# Mutating a minibinder against an HTH asnC-type domain-containing protein

The target is an HTH asnC-type domain-containing protein.

Target sequence: MGLSEAAVRQRVQKLLDQGVMQIVAVTDPLTVGFRRQAMVGINVEGDLDPVADALTAMAECEYVVMTAGSFDLMVEIVCEDDDHLLDVINKRIRTLPGVRSTESFVYLKLKKQTYMWGTR

Starting binder sequence: SIEIEYPSRETLSSAEYNRKLARARKMAEEGGNAKLFEDGDKTMLFHRFPISGGYMVDINLFKDNILANYMYESDEDAEAEDLAYALELLEEFN

The predicted pose of the binder on its target:
Amino acid sequence: MGLSEAAVRQRVQKLLDQGVMQIVAVTDPLTVGFRRQAMVGINVEGDLDPVADALTAMAECEYVVMTAGSFDLMVEIVCEDDDHLLDVINKRIRTLPGVRSTESFVYLKLKKQTYMWGTR
Amino acid sequence: SIEIEYPSRETLSSAEYNRKLARARKMAEEGGNAKLFEDGDKTMLFHRFPISGGYMVDINLFKDNILANYMYESDEDAEAEDLAYALELLEEFN
């Protein structure tokens, strides 16, 4: 993308002010390229509850799901950029007591619904 | 949308297999988005839950210390198709 984050934000805000675009949900991202999303599968040694509680307390976690099988927990995280995503996974999730392993599935494509309203 | 496909197959120790199977049974008993299916000596946990932009389908198949997992992204209105696919996987699992 050839535009700065500030330029993109200004364009989005202008569309919102003109009523051409609206934010669908409070947590919905406004623009392409300002968010990184990942699903993270987590295996835990011991009790799941303390790990799930710690994950639930993190602002970056959209949800925490207990699963049964290859993973014990799955969490969706939403971050500002790749560095933030890497920091959350490697320094905050993988370091939680009881976390044995993680596997990340990084979202490569944003949903088009978020950005269709302002382009025509 | 992101297409996530994660087929895997592991042989587990009896302790780990029994622990994971017990968790799967408990999860299905608690209800919600997880359902348990049994076919002879095979057990499947079908778990379908919302994610950003769609649904995650998480299919876990248990037999004789083997755990197979299939995980992929699906659409809100595709639960019947997802379940049909999972039941085919259960039938073919050995």

Every structure and binding effect described here is a computational prediction, not a measurement.

## The binder's third and fourth strands

With F62M in the starting binder, the complex is predicted to form less readily. Binder F62, on strand 4, has no lasting contact with the target, yet the methionine variant cannot be placed reliably. The contacts do not explain this.

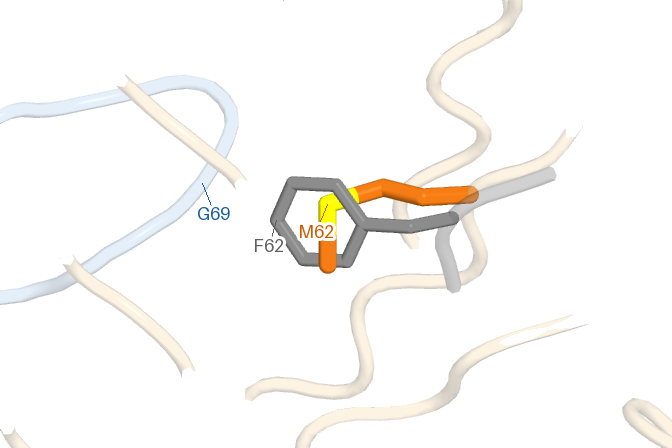
F62M near target G69, with the old side chain in gray, the new in orange and the target in blue. Only one of the repeated predictions is pictured each time, with dashes for its possible hydrogen bonds; the text counts only contacts that most of the models share.

F49N hurts predicted binding badly. The phenylalanine, on strand 3, lies against target V65 and T67, and with asparagine no dependable binding mode emerges. A small polar amide probably cannot replace a broad ring over those methyl groups.

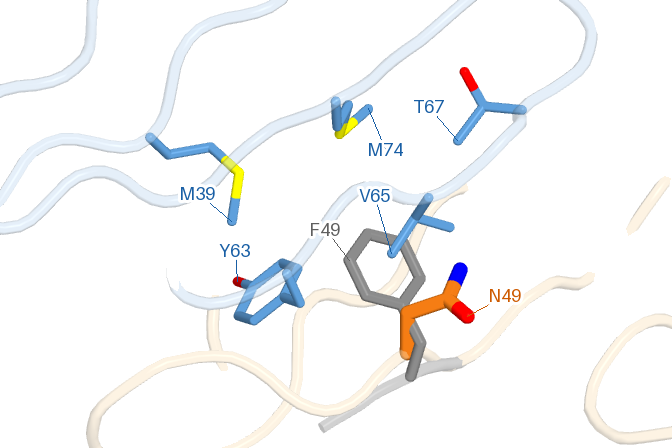
F49N laid onto the earlier pose, with target M39, Y63, V65, T67 and M74.

For H47I, the direction of predicted binding is downward. Binder H47, on the same strand, only grazes target V65, M66 and T67, but isoleucine leaves the docking uncertain. The histidine's shape or polarity may matter more than its light contact suggests.

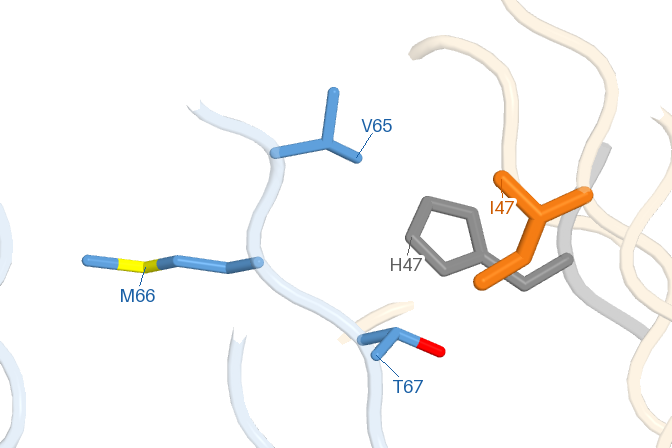
H47I beside target V65, M66 and T67.

With F49I, the complex is expected to form less readily. Where the ring meets target V65 and T67, isoleucine gives no trustworthy arrangement, so hydrophobicity alone seems insufficient.

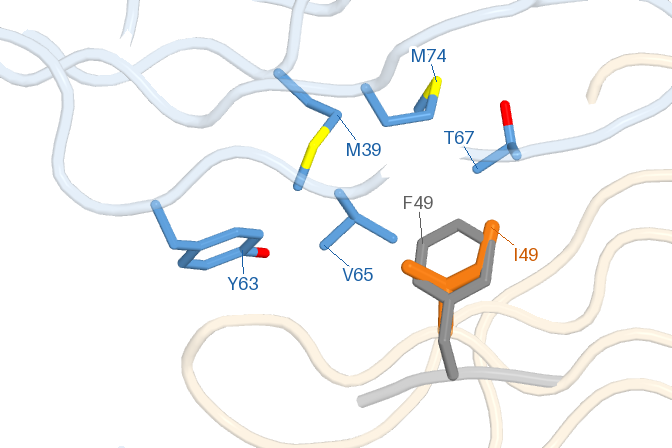
F49I with target M39, Y63, V65, T67 and M74.

F49H hurts computed binding, and the binder's placement is again unclear. Histidine keeps a flat ring, but a smaller and more polar one. Together, the three replacements suggest that target V65 and T67 prefer a partner that is both aromatic and nonpolar.

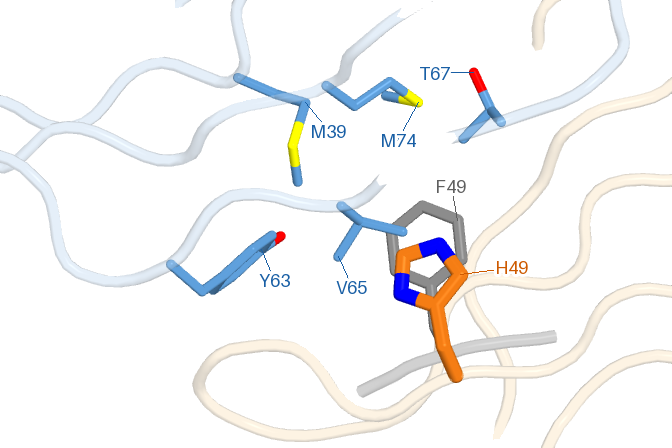
F49H with target M39, Y63, V65, T67 and M74.

For N60V, predicted binding moves sharply upward, making this the best design so far. On strand 4, the asparagine touches target G69, whereas valine covers both A68 and G69. Those loop residues have no polar side chain to offer an amide, which may be why a compact hydrophobe suits them. Elsewhere, binder N69 gains contact with target G69 and a hydrogen bond to the backbone of target S70, while binder M27 loses target A68. N60V is carried forward.

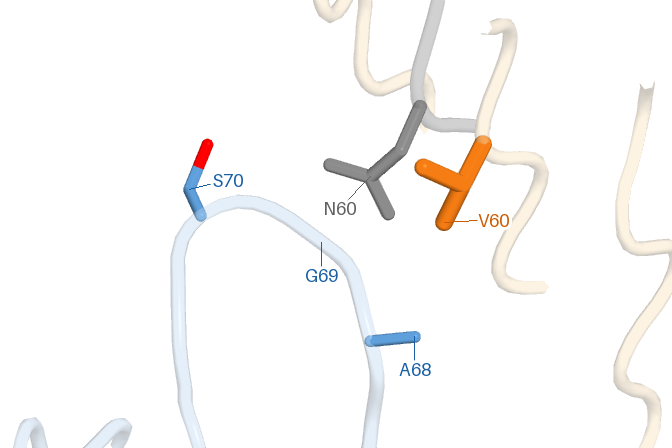
N60V beside target A68, G69 and S70.

## The first helix, the N-terminus and the sheet

With Y6H+K20R+L45I+D58L, the modelled complex forms far less readily. Binder Y6, on strand 1, rests against target F71 and F105, and histidine keeps neither contact. On helix 1, binder K20 forms a salt bridge with target D72. Arginine loses it and, although it hydrogen-bonds to the target backbone at G69 and S70, brings its positive charge close to target R100.

In the sheet, binder I45 and L58 make fuller contact with target A68 and T67 respectively, and the whole binder shifts. The lost aromatic contacts and poorer charge pairing are plausible causes, but no mutation is isolated.

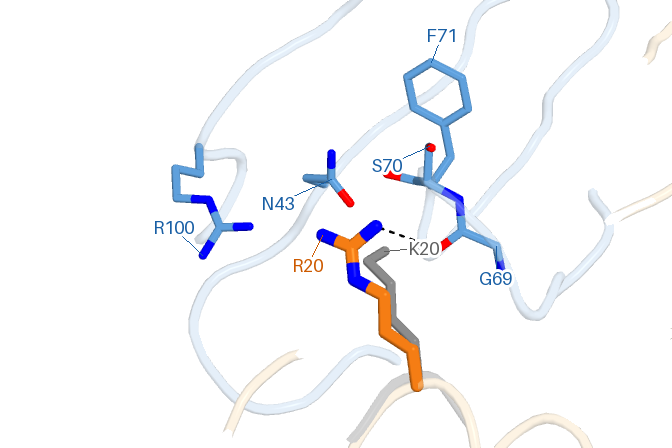
K20R, with the old binder laid onto the new pose, near target N43, G69, S70, F71 and R100.

A22S neither helps nor hurts predicted binding. Neither side chain at this helix 1 position engages the target steadily. Binder I2 loses its contact with target Y107 at no apparent cost, and the mutation is not kept.

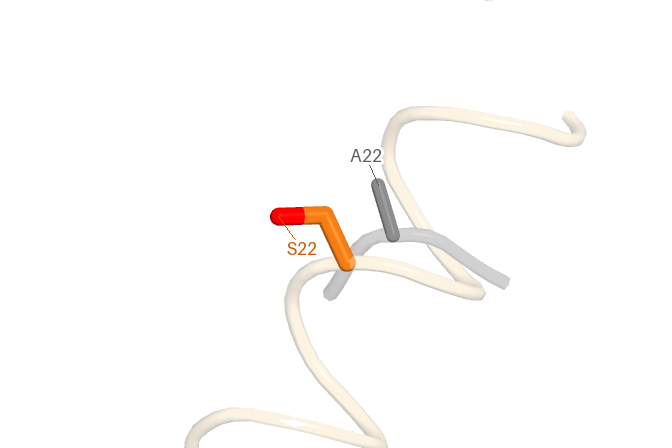
A22S, with no target residue near enough to draw.

For E30A, computed binding stays about level. Neither glutamate nor alanine, also on helix 1, has a regular partner on the target, so the charge looks dispensable. The best design so far is unchanged.

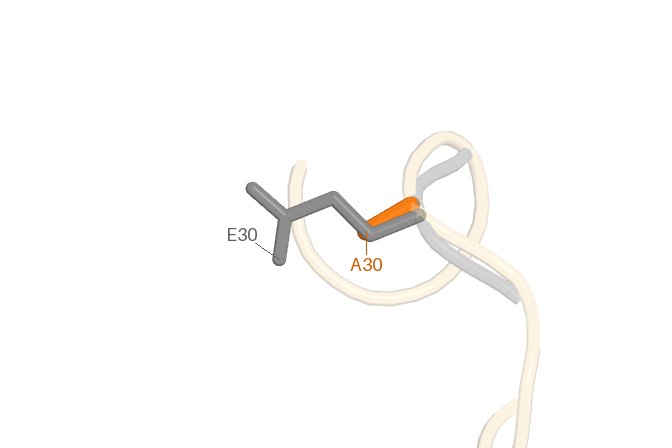
E30A, with no target residue near enough to draw.

With I2M, the complex is predicted to form about as readily. In the binder's N-terminal loop, methionine leans on target Y107 as isoleucine does, apparently an even trade of hydrophobes. Isoleucine stays.

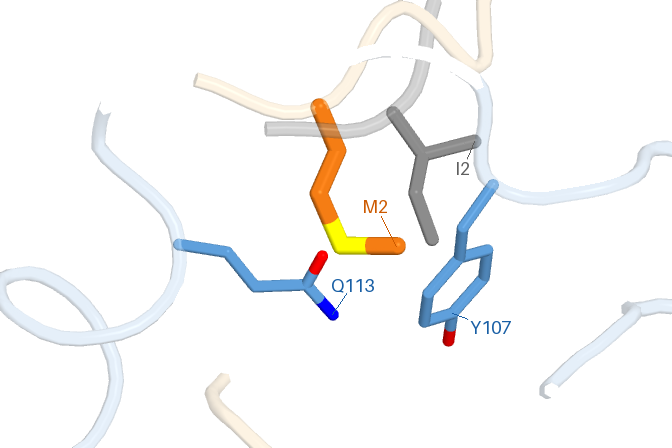
I2M near target Y107 and Q113.

Y6E+R23I+L45E+N69Y severely hurts predicted binding. In the best design so far, binder R23 lies along target M66 and A68, hydrogen-bonds to the T67 backbone and pairs with D72. Isoleucine can make neither polar interaction. The variant also removes the binder's Y6 ring, puts a charge near target A68, and replaces binder N69, which hydrogen-bonds to target S70. No reliable complex emerges, and any of these changes could contribute.

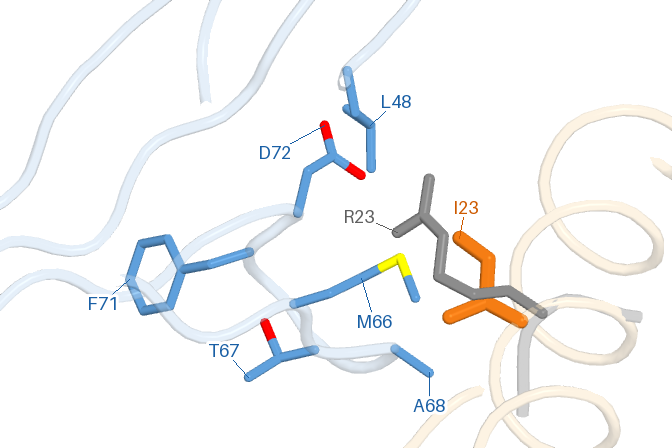
R23I laid onto the earlier pose, with target L48, M66, T67, A68, F71 and D72.

## Across the sheet and its surroundings

For G54H, predicted binding goes down. Neither residue at this strand 4 position holds a target contact, and binder I51 even gains one with target E76, so the contacts offer no explanation. Glycine may allow a backbone conformation that histidine strains.

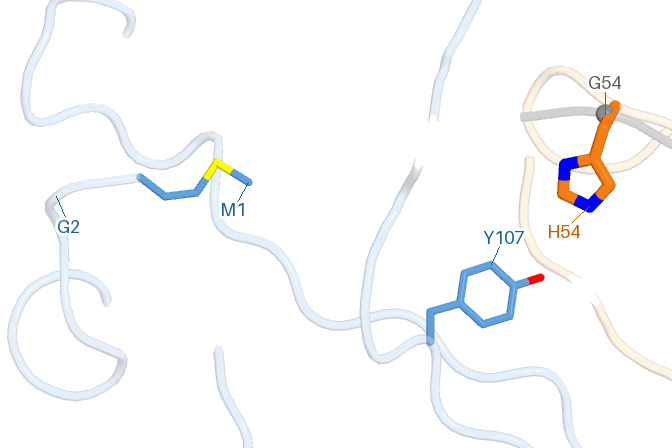
G54H with target M1, G2 and Y107.

With E5L+D41E+Y55V+M71I, the complex is expected to form more readily, and all four mutations join N60V in the best design so far. On strand 1, leucine reaches target L108, where glutamate has no steady contact. On strand 5, binder M71 touches target M74 and F105, while isoleucine keeps M74 and trades F105 for target F71. Binder positions 41 and 55 have no lasting target contact before or after.

Binder F49 also picks up target M74, binder P50 meets target Y63, and binder I51 moves from target M39 to Y107, which binder I2 releases. Better hydrophobic fit at positions 5 and 71 is a reasonable inference, though the credit belongs to the set.

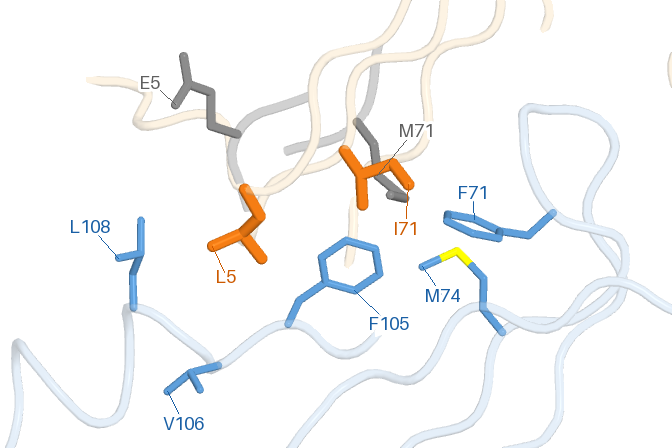
M71I and E5L with target F71, M74, F105, V106 and L108.

E88R neither helps nor hurts modelled binding and is not kept. This helix 2 position has no steady target partner with either charge, which probably explains the indifference.

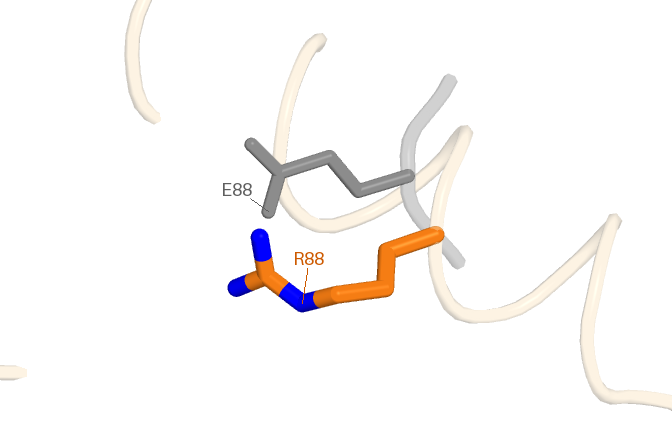
E88R, with no target residue near enough to draw.

For N94Q, predicted binding shows no real movement. The binder's last residue keeps its amide and engages the target in neither form. Asparagine stays.

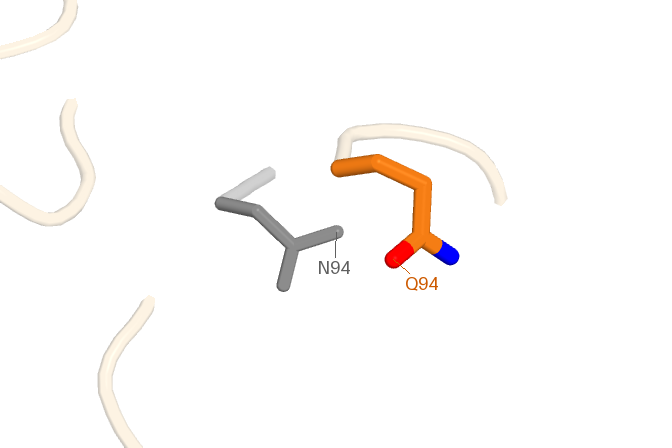
N94Q, with no target residue near enough to draw.

With L5T+R23L+F49T+I71V, the computed complex forms far less readily. Three binder side chains shrink: L5 against target L108, F49 against target V65 and M74, and I71 against target F71 and M74. Leucine at 23 also cannot keep the salt bridge to target D72. The binder has no convincing placement, and the four effects cannot be separated.

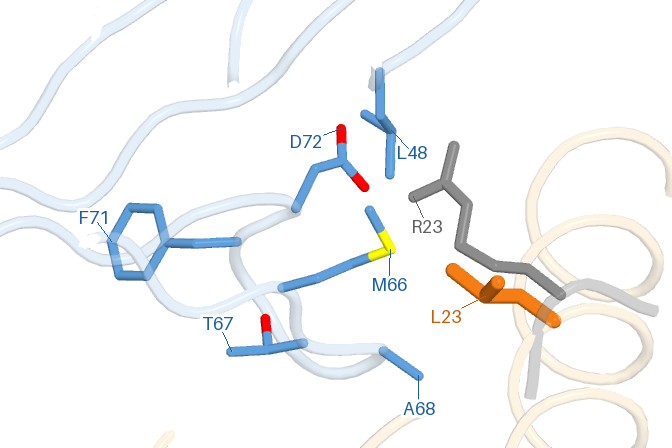
R23L with target L48, M66, T67, A68, F71 and D72.

P50D does little either way to predicted binding. Aspartate on strand 3 touches target Y63 as proline does, and binder D75 gains a salt bridge with target K109. That extra ion pair brings no evident benefit, and proline stays.

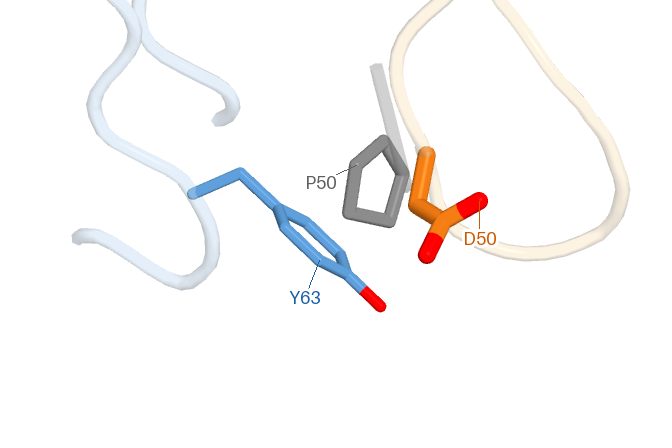
P50D beside target Y63.

For E3W+S8N+H47W+I71T, predicted binding falls steeply. Beforehand, binder E3 contacts target L108, binder S8 hydrogen-bonds to target S70, and binder I71 sits against target F71 and M74. Afterwards, the binding mode is unresolved. Tryptophan may crowd the space where binder H47 skims target V65 to T67, and threonine makes a hydrophobic contact position more polar, but neither is tested alone.

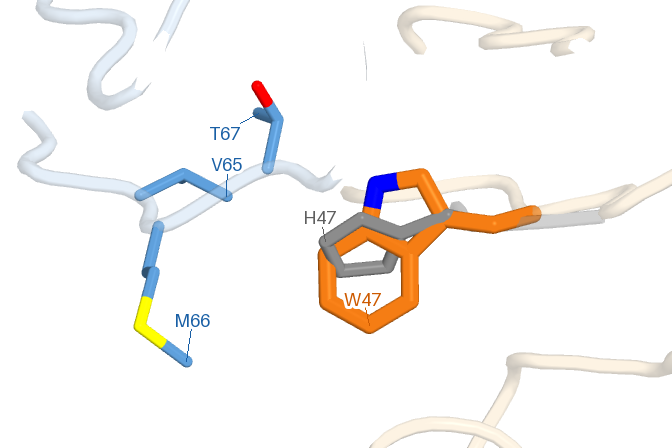
H47W beside target V65, M66 and T67.

## The whole interface

The best design overall is N60V+E5L+D41E+Y55V+M71I. It is predicted to bind far better than the starting binder, and its interface is modelled with confidence.

Final binder sequence: SIEILYPSRETLSSAEYNRKLARARKMAEEGGNAKLFEDGEKTMLFHRFPISGGVMVDIVLFKDNILANYIYESDEDAEAEDLAYALELLEEFN

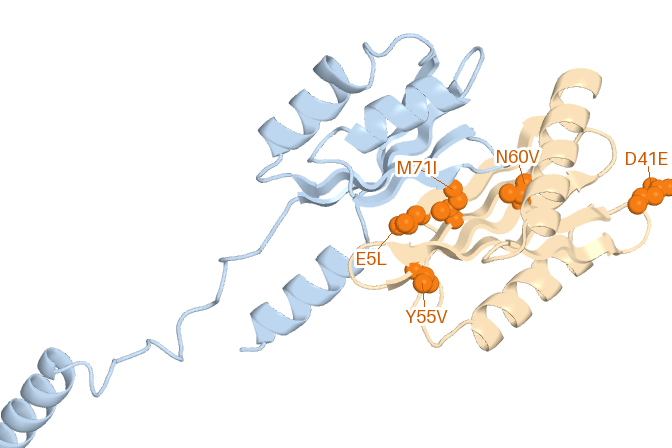
The final complex, with the target in pale blue, the binder in pale orange and the mutated side chains as orange spheres.

The predictions favor a binder sheet that presents well-fitted nonpolar side chains. The clearest evidence is for valine at 60, against target A68 and G69, and phenylalanine at 49, against target V65 and M74. Leucine at 5, beside target L108, and isoleucine at 71, beside target F71 and M74, are favored as part of a group.

Around these, the favored design keeps an aromatic Y6 against target F71 and F105, and positive K20 and R23 paired with target D72. Small polar binder residues supply hydrogen bonds, S8 and N69 to target S70 and S52 to target E76. Support for these positions comes from contacts or combined mutations, so it is less direct.

The predictions argue against smaller or more polar residues at binder position 49, and against changing several established contacts at once. They also advise care with binder H47, G54 and F62, where the replacements tried lower predicted binding even though the original residues have little or no target contact.